Side-chain choices in a nanobody against a Bacteriovoracales HPt domain-containing protein

The target was an HPt domain-containing protein from Bacteriovoracales, or possibly one domain of it: MEKSLNSHIQKLLPKFKESKKTEINYLLPKIATMQENELRQVLHKMAGSFSCYNFLKIGASLKAFEVDQDLDSKRHLVKKTLEEVLTEL

The starting binder was a nanobody: EVQLVESGGRLVRTGGSLRLSCAASGSTFSSRHYGWFRQAPGKEREVVALILKHTGPTFHADFVKGRFTISRDNAKNTVYLQMNSLKPEDTAVYYCAAVRLRVSDDYWGQGTQVTVSS

The predicted pose of the binder on its target:
């Protein structure tokens, strides 16, 4: 499935960024205690939405955590990565 | 402040294998994200693989479907891309980059040409 960016997506970009800032800020304090499968589901959905809006490196980084077999031991890195993402938005 | 030198690109037959190397200098190697990107003629540069900083995980694009593997050797300050089962559509200039998740501020190598013949 090819991703397409056009003038409609560009018009939605400010709202997308604000929505993701809100979502990340809500998520950050929960990362350490979320069930691992819940964290994977959130990462999966967030990676997809960032990729859809052409934030390909952000999408790729979240996908990398989502599929990591050792995610539970890397929750602090997920938190740091999401904090880094906030500086992009 | 970071210099990146790619090597290993060459002509290979379909189904062949190739390993690209990227020597990094001038920084704390393990504290940076690295990536391999590629650009075919007339196409946009695209993410092939990422390796996240510290002991972070790796990402591989769907179009390489387990054929390519990014890795790094902290002792040699080197990032690798192992490419197996190569296809003609893998033909491109491959770039190593020290990346931030920001849209800009990446440091790029000069690229290495990979050509896959029928």
């Amino acid at each position: 499935m090819e991703k397409s960016l056009n003038s409609h997506i560009q018009k939605l970009l400010p709202k997308f960024k604000e929505s993701k800032k809100t979502e990340i800020n809500y998520l950050l304090p929960k990362i350490a205690t979320m069930q691992e499968n819940e964290l994977r589901q959130v990462l999966h959905k967030m990676a997809g939405s960032f990729s859809c809006y052409n934030f390909l490196k952000i999408g790729a980084s979240l996908k990398a955590f989502e599929v990591d077999q050792d995610l539970d031991s890397k929750r602090h890195l997920v938190k740091k990565t999401l904090e880094e993402v906030l500086t992009e938005l | 402040e970071v210099q990146l030198v790619e090597s290993g690109g060459r002509l290979v037959r379909t189904g062949g294998s190739l390993r690209l190397s990227c020597a990094a200098s001038g920084s704390t190697f393990s504290s940076r994200h690295y990536g391999w990107f590629r650009q075919a003629p007339g196409k946009e540069r695209e993410v092939v693989a990422l390796i996240l900083k510290h002991t972070g995980p790796t990402f591989h694009a769907d179009f390489v479907k387990g054929r390519f593997t990014i890795s790094r050797d902290n002792a040699k300050n080197t990032v690798y891309l192992q490419m197996n089962s190569l296809k003609p559509e893998d033909t491109a200039v491959y770039y190593c980059a020290a990346v931030r998740l920001r849209v800009s501020d990446d440091y790029w190598g000069q690229g290495t040409q990979v050509t896959v013949s029928s």

Every structure and outcome described here was computed, and none was measured. Residues are numbered sequentially along each chain, without an antibody numbering scheme.

The site was largely helical, with uncharged target residues A60, S61, A64 and F65 among charged ones such as K57, E84 and E88. The binder's CDR2 loop covered the uncharged patch with L50, L52, P57 and F59, while its H33 and K53 paired with target E84. CDR3 ran past target K57 and E88.

The first design combined T to P at position 55 with T to A at position 58, and came out ahead of the start in the prediction. In CDR2, T55 had only grazed target K74 and L77, whereas proline rested against L77. Position 58 stayed at the fringe of target A64. CDR3 contacts also rearranged, with binder R100 gaining a salt bridge to target E88. The new nonpolar contact may have helped, but neither mutation was tested alone. This design became the current lead.

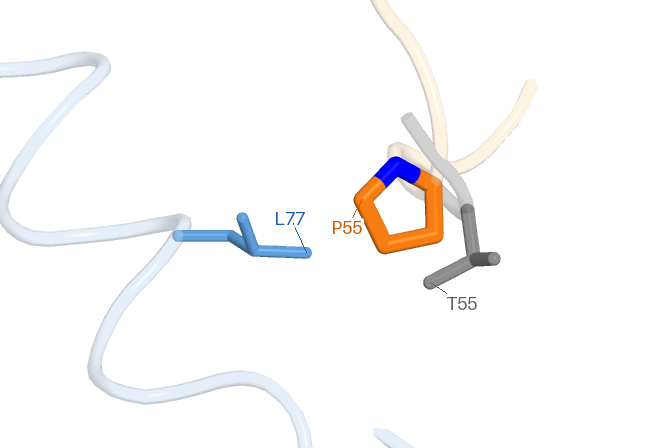
T to P at position 55 is shown beside target L77, with the old side chain gray, the new one orange and target residues blue. In every panel, a dashed line is a polar contact in that particular model; a bond that most other predictions lack is treated as absent in the text.

Changing L to I at position 52 and P to D at position 57 put the next design far behind, with no reliable predicted placement on the target. Binder L52 had lain against target S61 and F65, and binder P57 against A64, F65 and D68. Aspartate may have been repelled by D68, or isoleucine's branching may have fitted poorly.

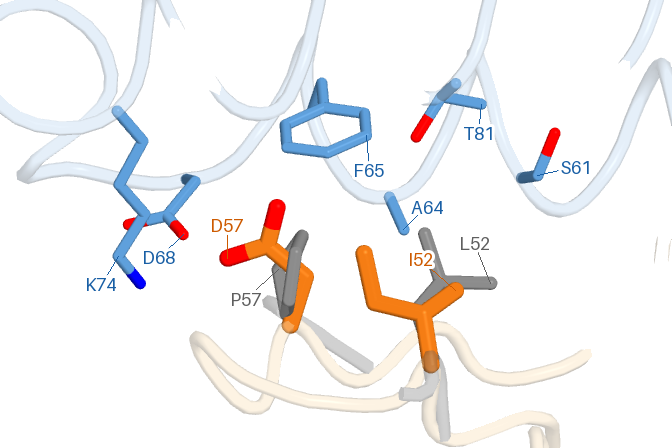
L to I at position 52 and P to D at position 57 are overlaid on the lead's pose near target S61, F65 and D68.

In CDR3, R to Y at position 100 together with L to Y at position 101 also fell far behind. No dependable complex emerged. The pair removed both the arginine that bridged to target E88 and the leucine seated against target S61 and E84, so this design alone could not show which mattered.

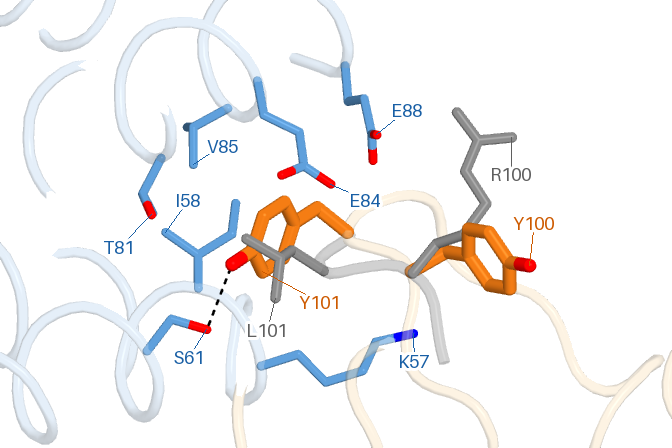
R to Y at position 100 and L to Y at position 101 appear with target K57, S61, E84 and E88.

With R to G at position 102, the design came out ahead and became the current lead. The arginine had contacted target F55 and E88, but held its positive charge near target K17. Glycine made little contact itself, while binder L101 settled against target K57 and binder S104 gained a hydrogen bond to E88. Relief of repulsion, or a more flexible CDR3, plausibly outweighed the lost packing.

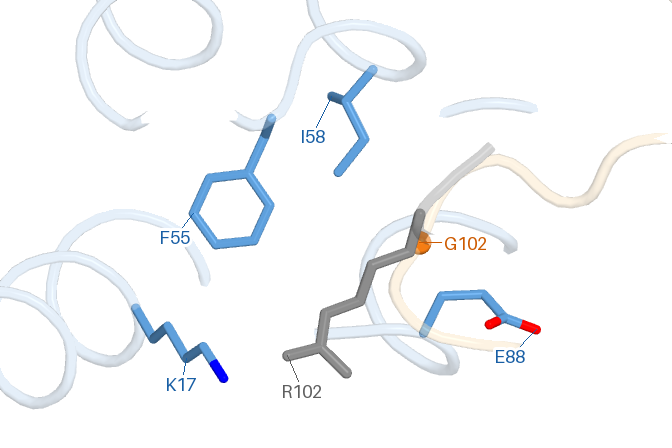
R to G at position 102 is shown with target K17, F55, I58 and E88.

G to Y at position 102 came out behind the current lead. Tyrosine hydrogen-bonded to target K17 and lay against F55, I58, E88 and L89, but the contacts just gained by binder L101 and S104 disappeared. Both large residues tried here thus seemed to make their own contacts at their neighbors' expense.

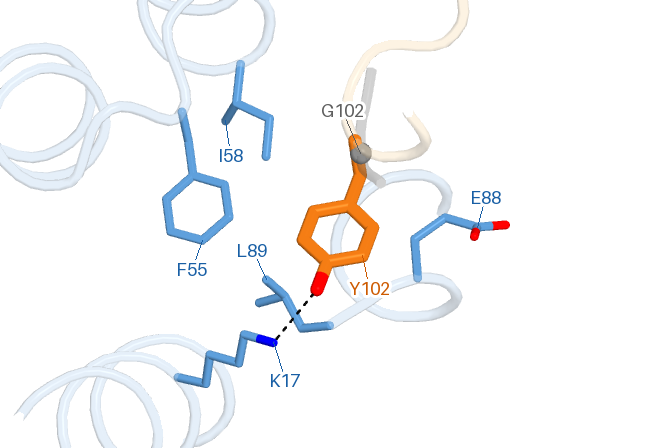
G to Y at position 102 appears among target K17, F55, I58, E88 and L89.

The prediction placed V to W at position 99 far behind. Like valine, tryptophan touched target K57, but the binder shifted. Despite new contacts elsewhere, binder H33 and K53 lost their bonds to target E84, and binder L50 left S61. The large ring apparently could not fit without displacing the interface.

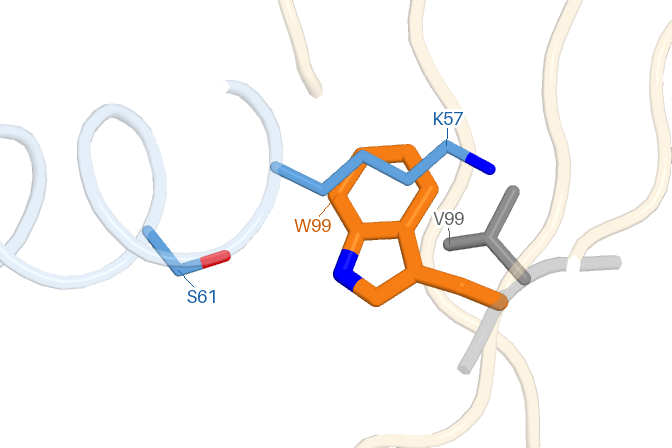
V to W at position 99 is shown beside target K57 and S61.

A design carrying L to E at position 101 finished far behind and had no convincing binding arrangement. This CDR3 leucine had nestled against target K57, S61 and E84. Glutamate would replace a nonpolar surface with a negative charge close to E84, a likely source of repulsion.

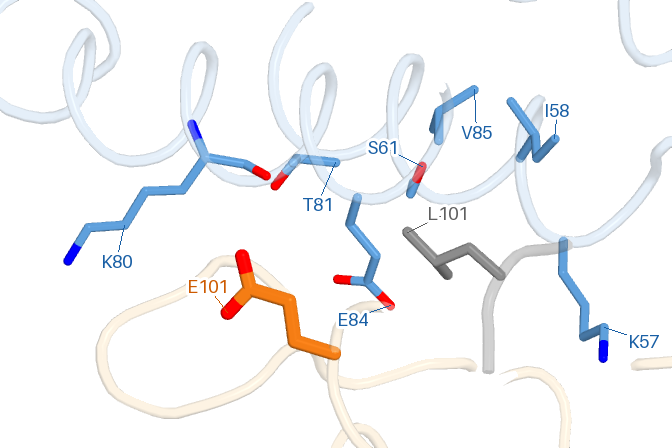
L to E at position 101 is overlaid on the lead's pose near target K57, S61 and E84.

Back in CDR2, P to W at position 57 came out far behind, and the binder's placement was uncertain. Proline had fitted against target A64, F65 and D68 while restricting the loop's backbone. Tryptophan offered no such restraint and was perhaps too bulky.

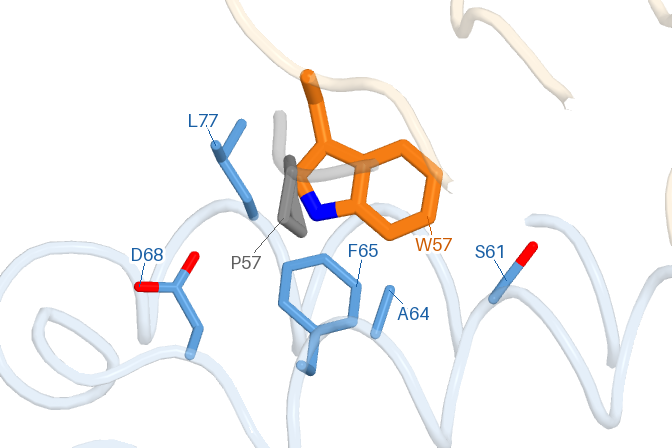
P to W at position 57 appears with target A64, F65 and D68.

P to N at position 57 likewise landed far behind, again without a trustworthy complex. Because asparagine is much smaller than tryptophan, bulk alone could not explain both results. Loss of proline's rigid ring against target A64 and F65 was an explanation consistent with every replacement tried, including the earlier aspartate.

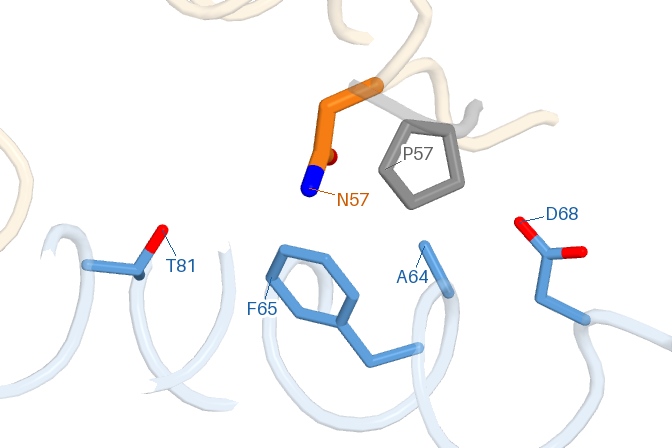
P to N at position 57 is shown near target A64, F65 and D68.

R to Y at position 100, made alone, moved ahead in the prediction and gave the new current lead. Arginine had by now lost its salt bridge to target E88, and both residues bonded to target K57 through their backbone. The gains lay nearby, where binder G102 added a backbone hydrogen bond to E88 and binder V103 leaned against it, suggesting an effect on loop shape. In hindsight, tyrosine at 101 was the likelier problem in the earlier pair, although that design also still had R102.

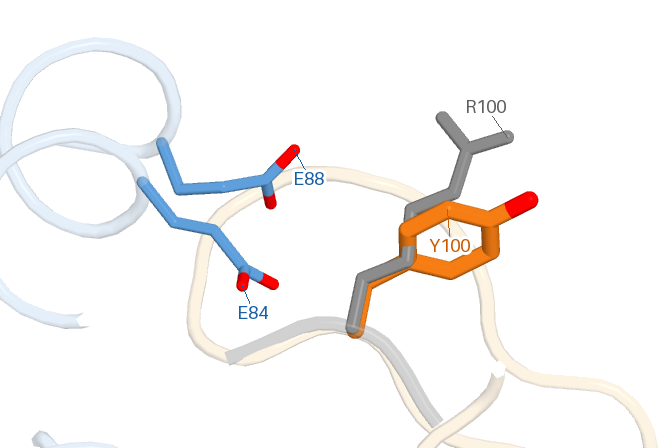
R to Y at position 100 appears with target E84 and E88.

Pairing H to K at position 33 with L to T at position 50 left the design far behind, with no reliable docking geometry. H33, in CDR1, had touched and hydrogen-bonded to target E84, while binder L50 had covered target A60 and S61. Lysine's charge might have suited E84, but the pair gave up both histidine's shape and leucine's reach.

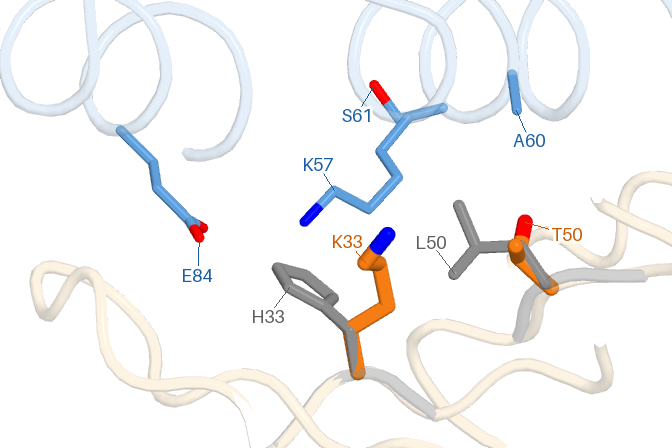
H to K at position 33 and L to T at position 50 are overlaid on the lead's pose near target A60, S61 and E84.

The combination of L to T at position 50 and V to L at position 103 also trailed far behind and could not be placed with confidence. Binder V103 had held target E88 through packing and backbone hydrogen bonds. Two poor results sharing T50 suggested that a short, polar residue covered target A60 and S61 badly, though that mutation was never isolated.

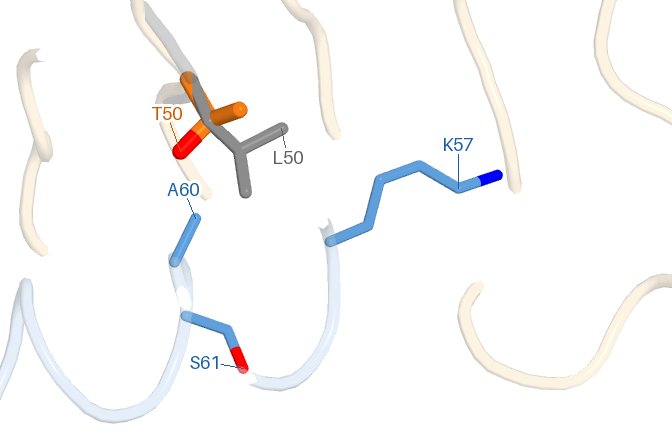
L to T at position 50 is overlaid on the lead's pose beside target K57, A60 and S61.

H to D at position 33 came out far behind, leaving the structure of the complex in doubt. Histidine had supplied a hydrogen bond to target E84. Aspartate would instead set one carboxylate against another, probably turning attraction into repulsion.

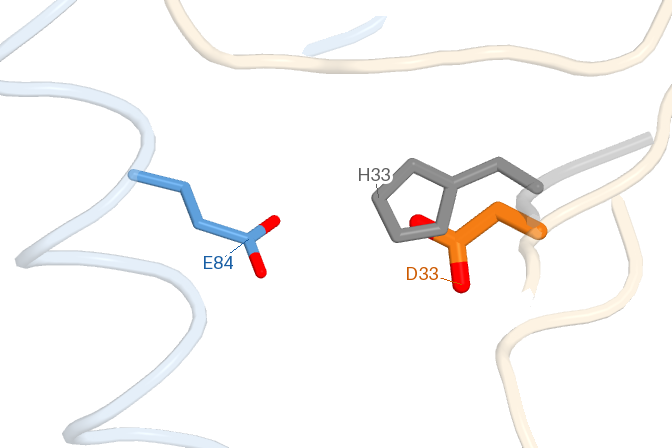
H to D at position 33 is shown with target E84.

After V to L at position 99, the design fell behind the current lead. Leucine still met target K57, but binder L50 lost contact with S61 and binder G102 lost its bond to E88. Together with the larger setback from tryptophan, this suggested little spare room around the valine.

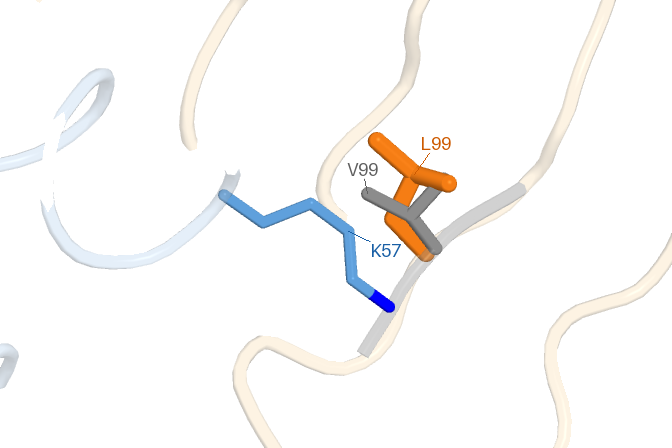
V to L at position 99 appears beside target K57.

The prediction also put L to F at position 52 behind. Leucine had contacted target S61 and F65, whereas phenylalanine lay over A60, S61 and A64. Binder L50 moved from A60 and S61 to K57, and binder L101 lost S61, so the ring seemed to crowd its neighbors off their sites.

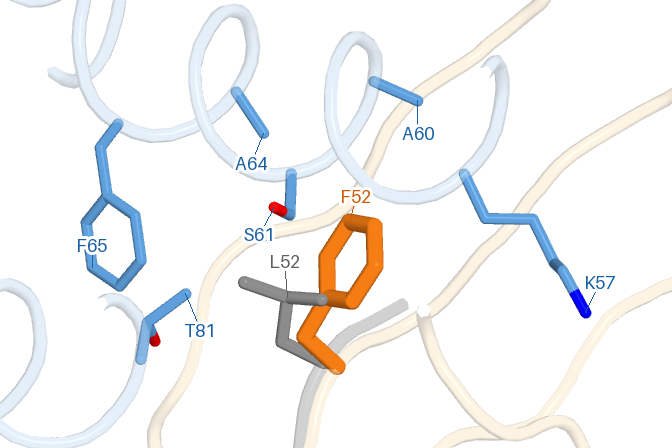
L to F at position 52 is shown among target A60, S61, A64 and F65.

G to M at position 56 ended far behind. The CDR2 glycine had merely brushed target L77, while methionine reached F65, L77 and K80. These added contacts did not explain the result, although the loop may have needed glycine's backbone freedom.

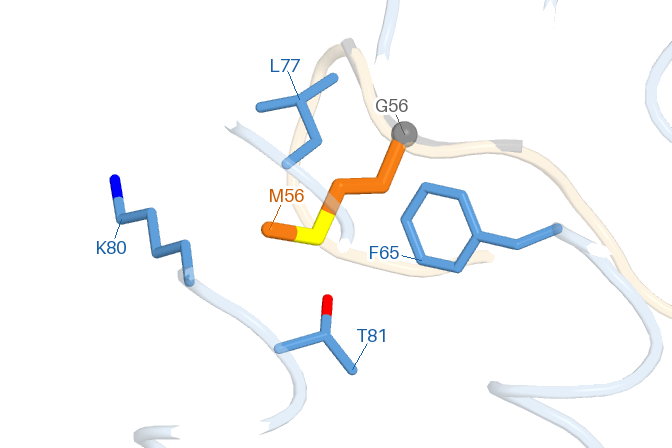
G to M at position 56 appears with target F65, L77, K80 and T81.

F to Y at position 59 came out about level with the current lead and was not kept. Both rings rested on target A60, K63 and A64, and the added hydroxyl made no evident difference.

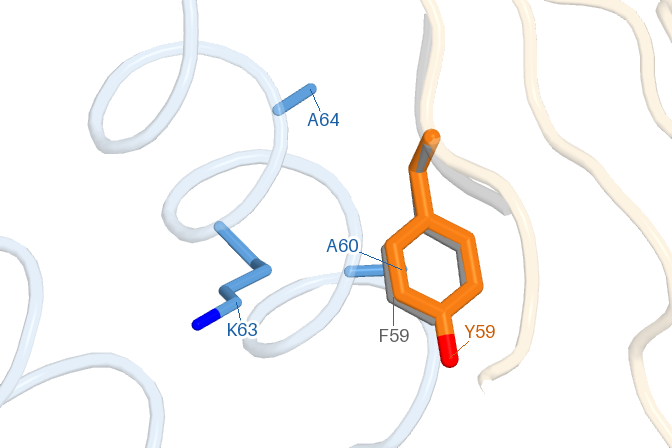
F to Y at position 59 is shown beside target A60, K63 and A64.

A design with L to W at position 52 and D to L at position 106 came out far behind, lacking a credible bound arrangement. Tryptophan may have crowded the space by target S61 and F65, while leucine could not keep the salt bridge from binder D106 to target K57. Either could have been responsible.

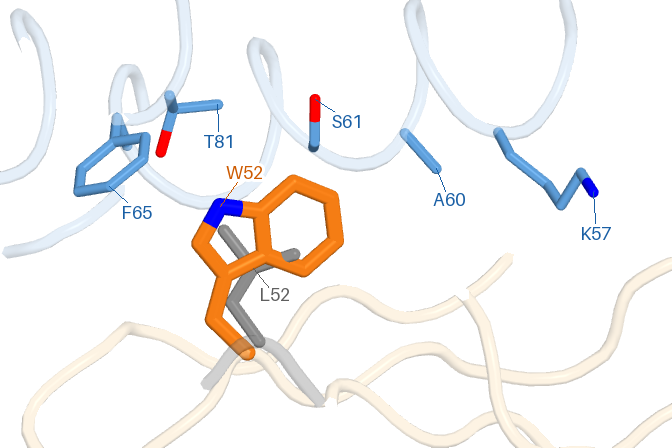
L to W at position 52 is overlaid on the lead's pose near target A60, S61 and F65.

The best design overall carried T to P at position 55, T to A at position 58, R to Y at position 100 and R to G at position 102. It came out far ahead of the start in the prediction, with a confidently modelled interface.

Its sequence was: EVQLVESGGRLVRTGGSLRLSCAASGSTFSSRHYGWFRQAPGKEREVVALILKHPGPAFHADFVKGRFTISRDNAKNTVYLQMNSLKPEDTAVYYCAAVYLGVSDDYWGQGTQVTVSS

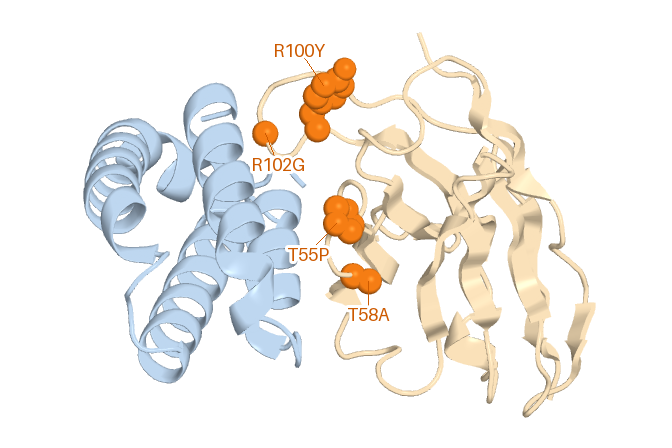
The final complex is shown with the target pale blue, the binder pale orange and the side chains that differ from the start as orange spheres.

Against this target, the predictions favored closely fitted nonpolar side chains over A60, S61, A64 and F65: leucines at binder positions 50 and 52, proline at 57, and phenylalanine or tyrosine at 59. Proline at 55, introduced with alanine at 58, extended that surface to target L77. The target's charges were met by complementary partners, with binder H33 and K53 at E84, D106 at K57, and S104 and the CDR3 backbone at E88. Within CDR3, the predictions preferred compact valine at 99, tyrosine at 100, leucine at 101 and glycine at 102. They disfavored acidic residues facing target E84, replacement of binder P57, and added bulk at positions 52, 56, 99 and 102, even where the larger side chain made more contacts of its own.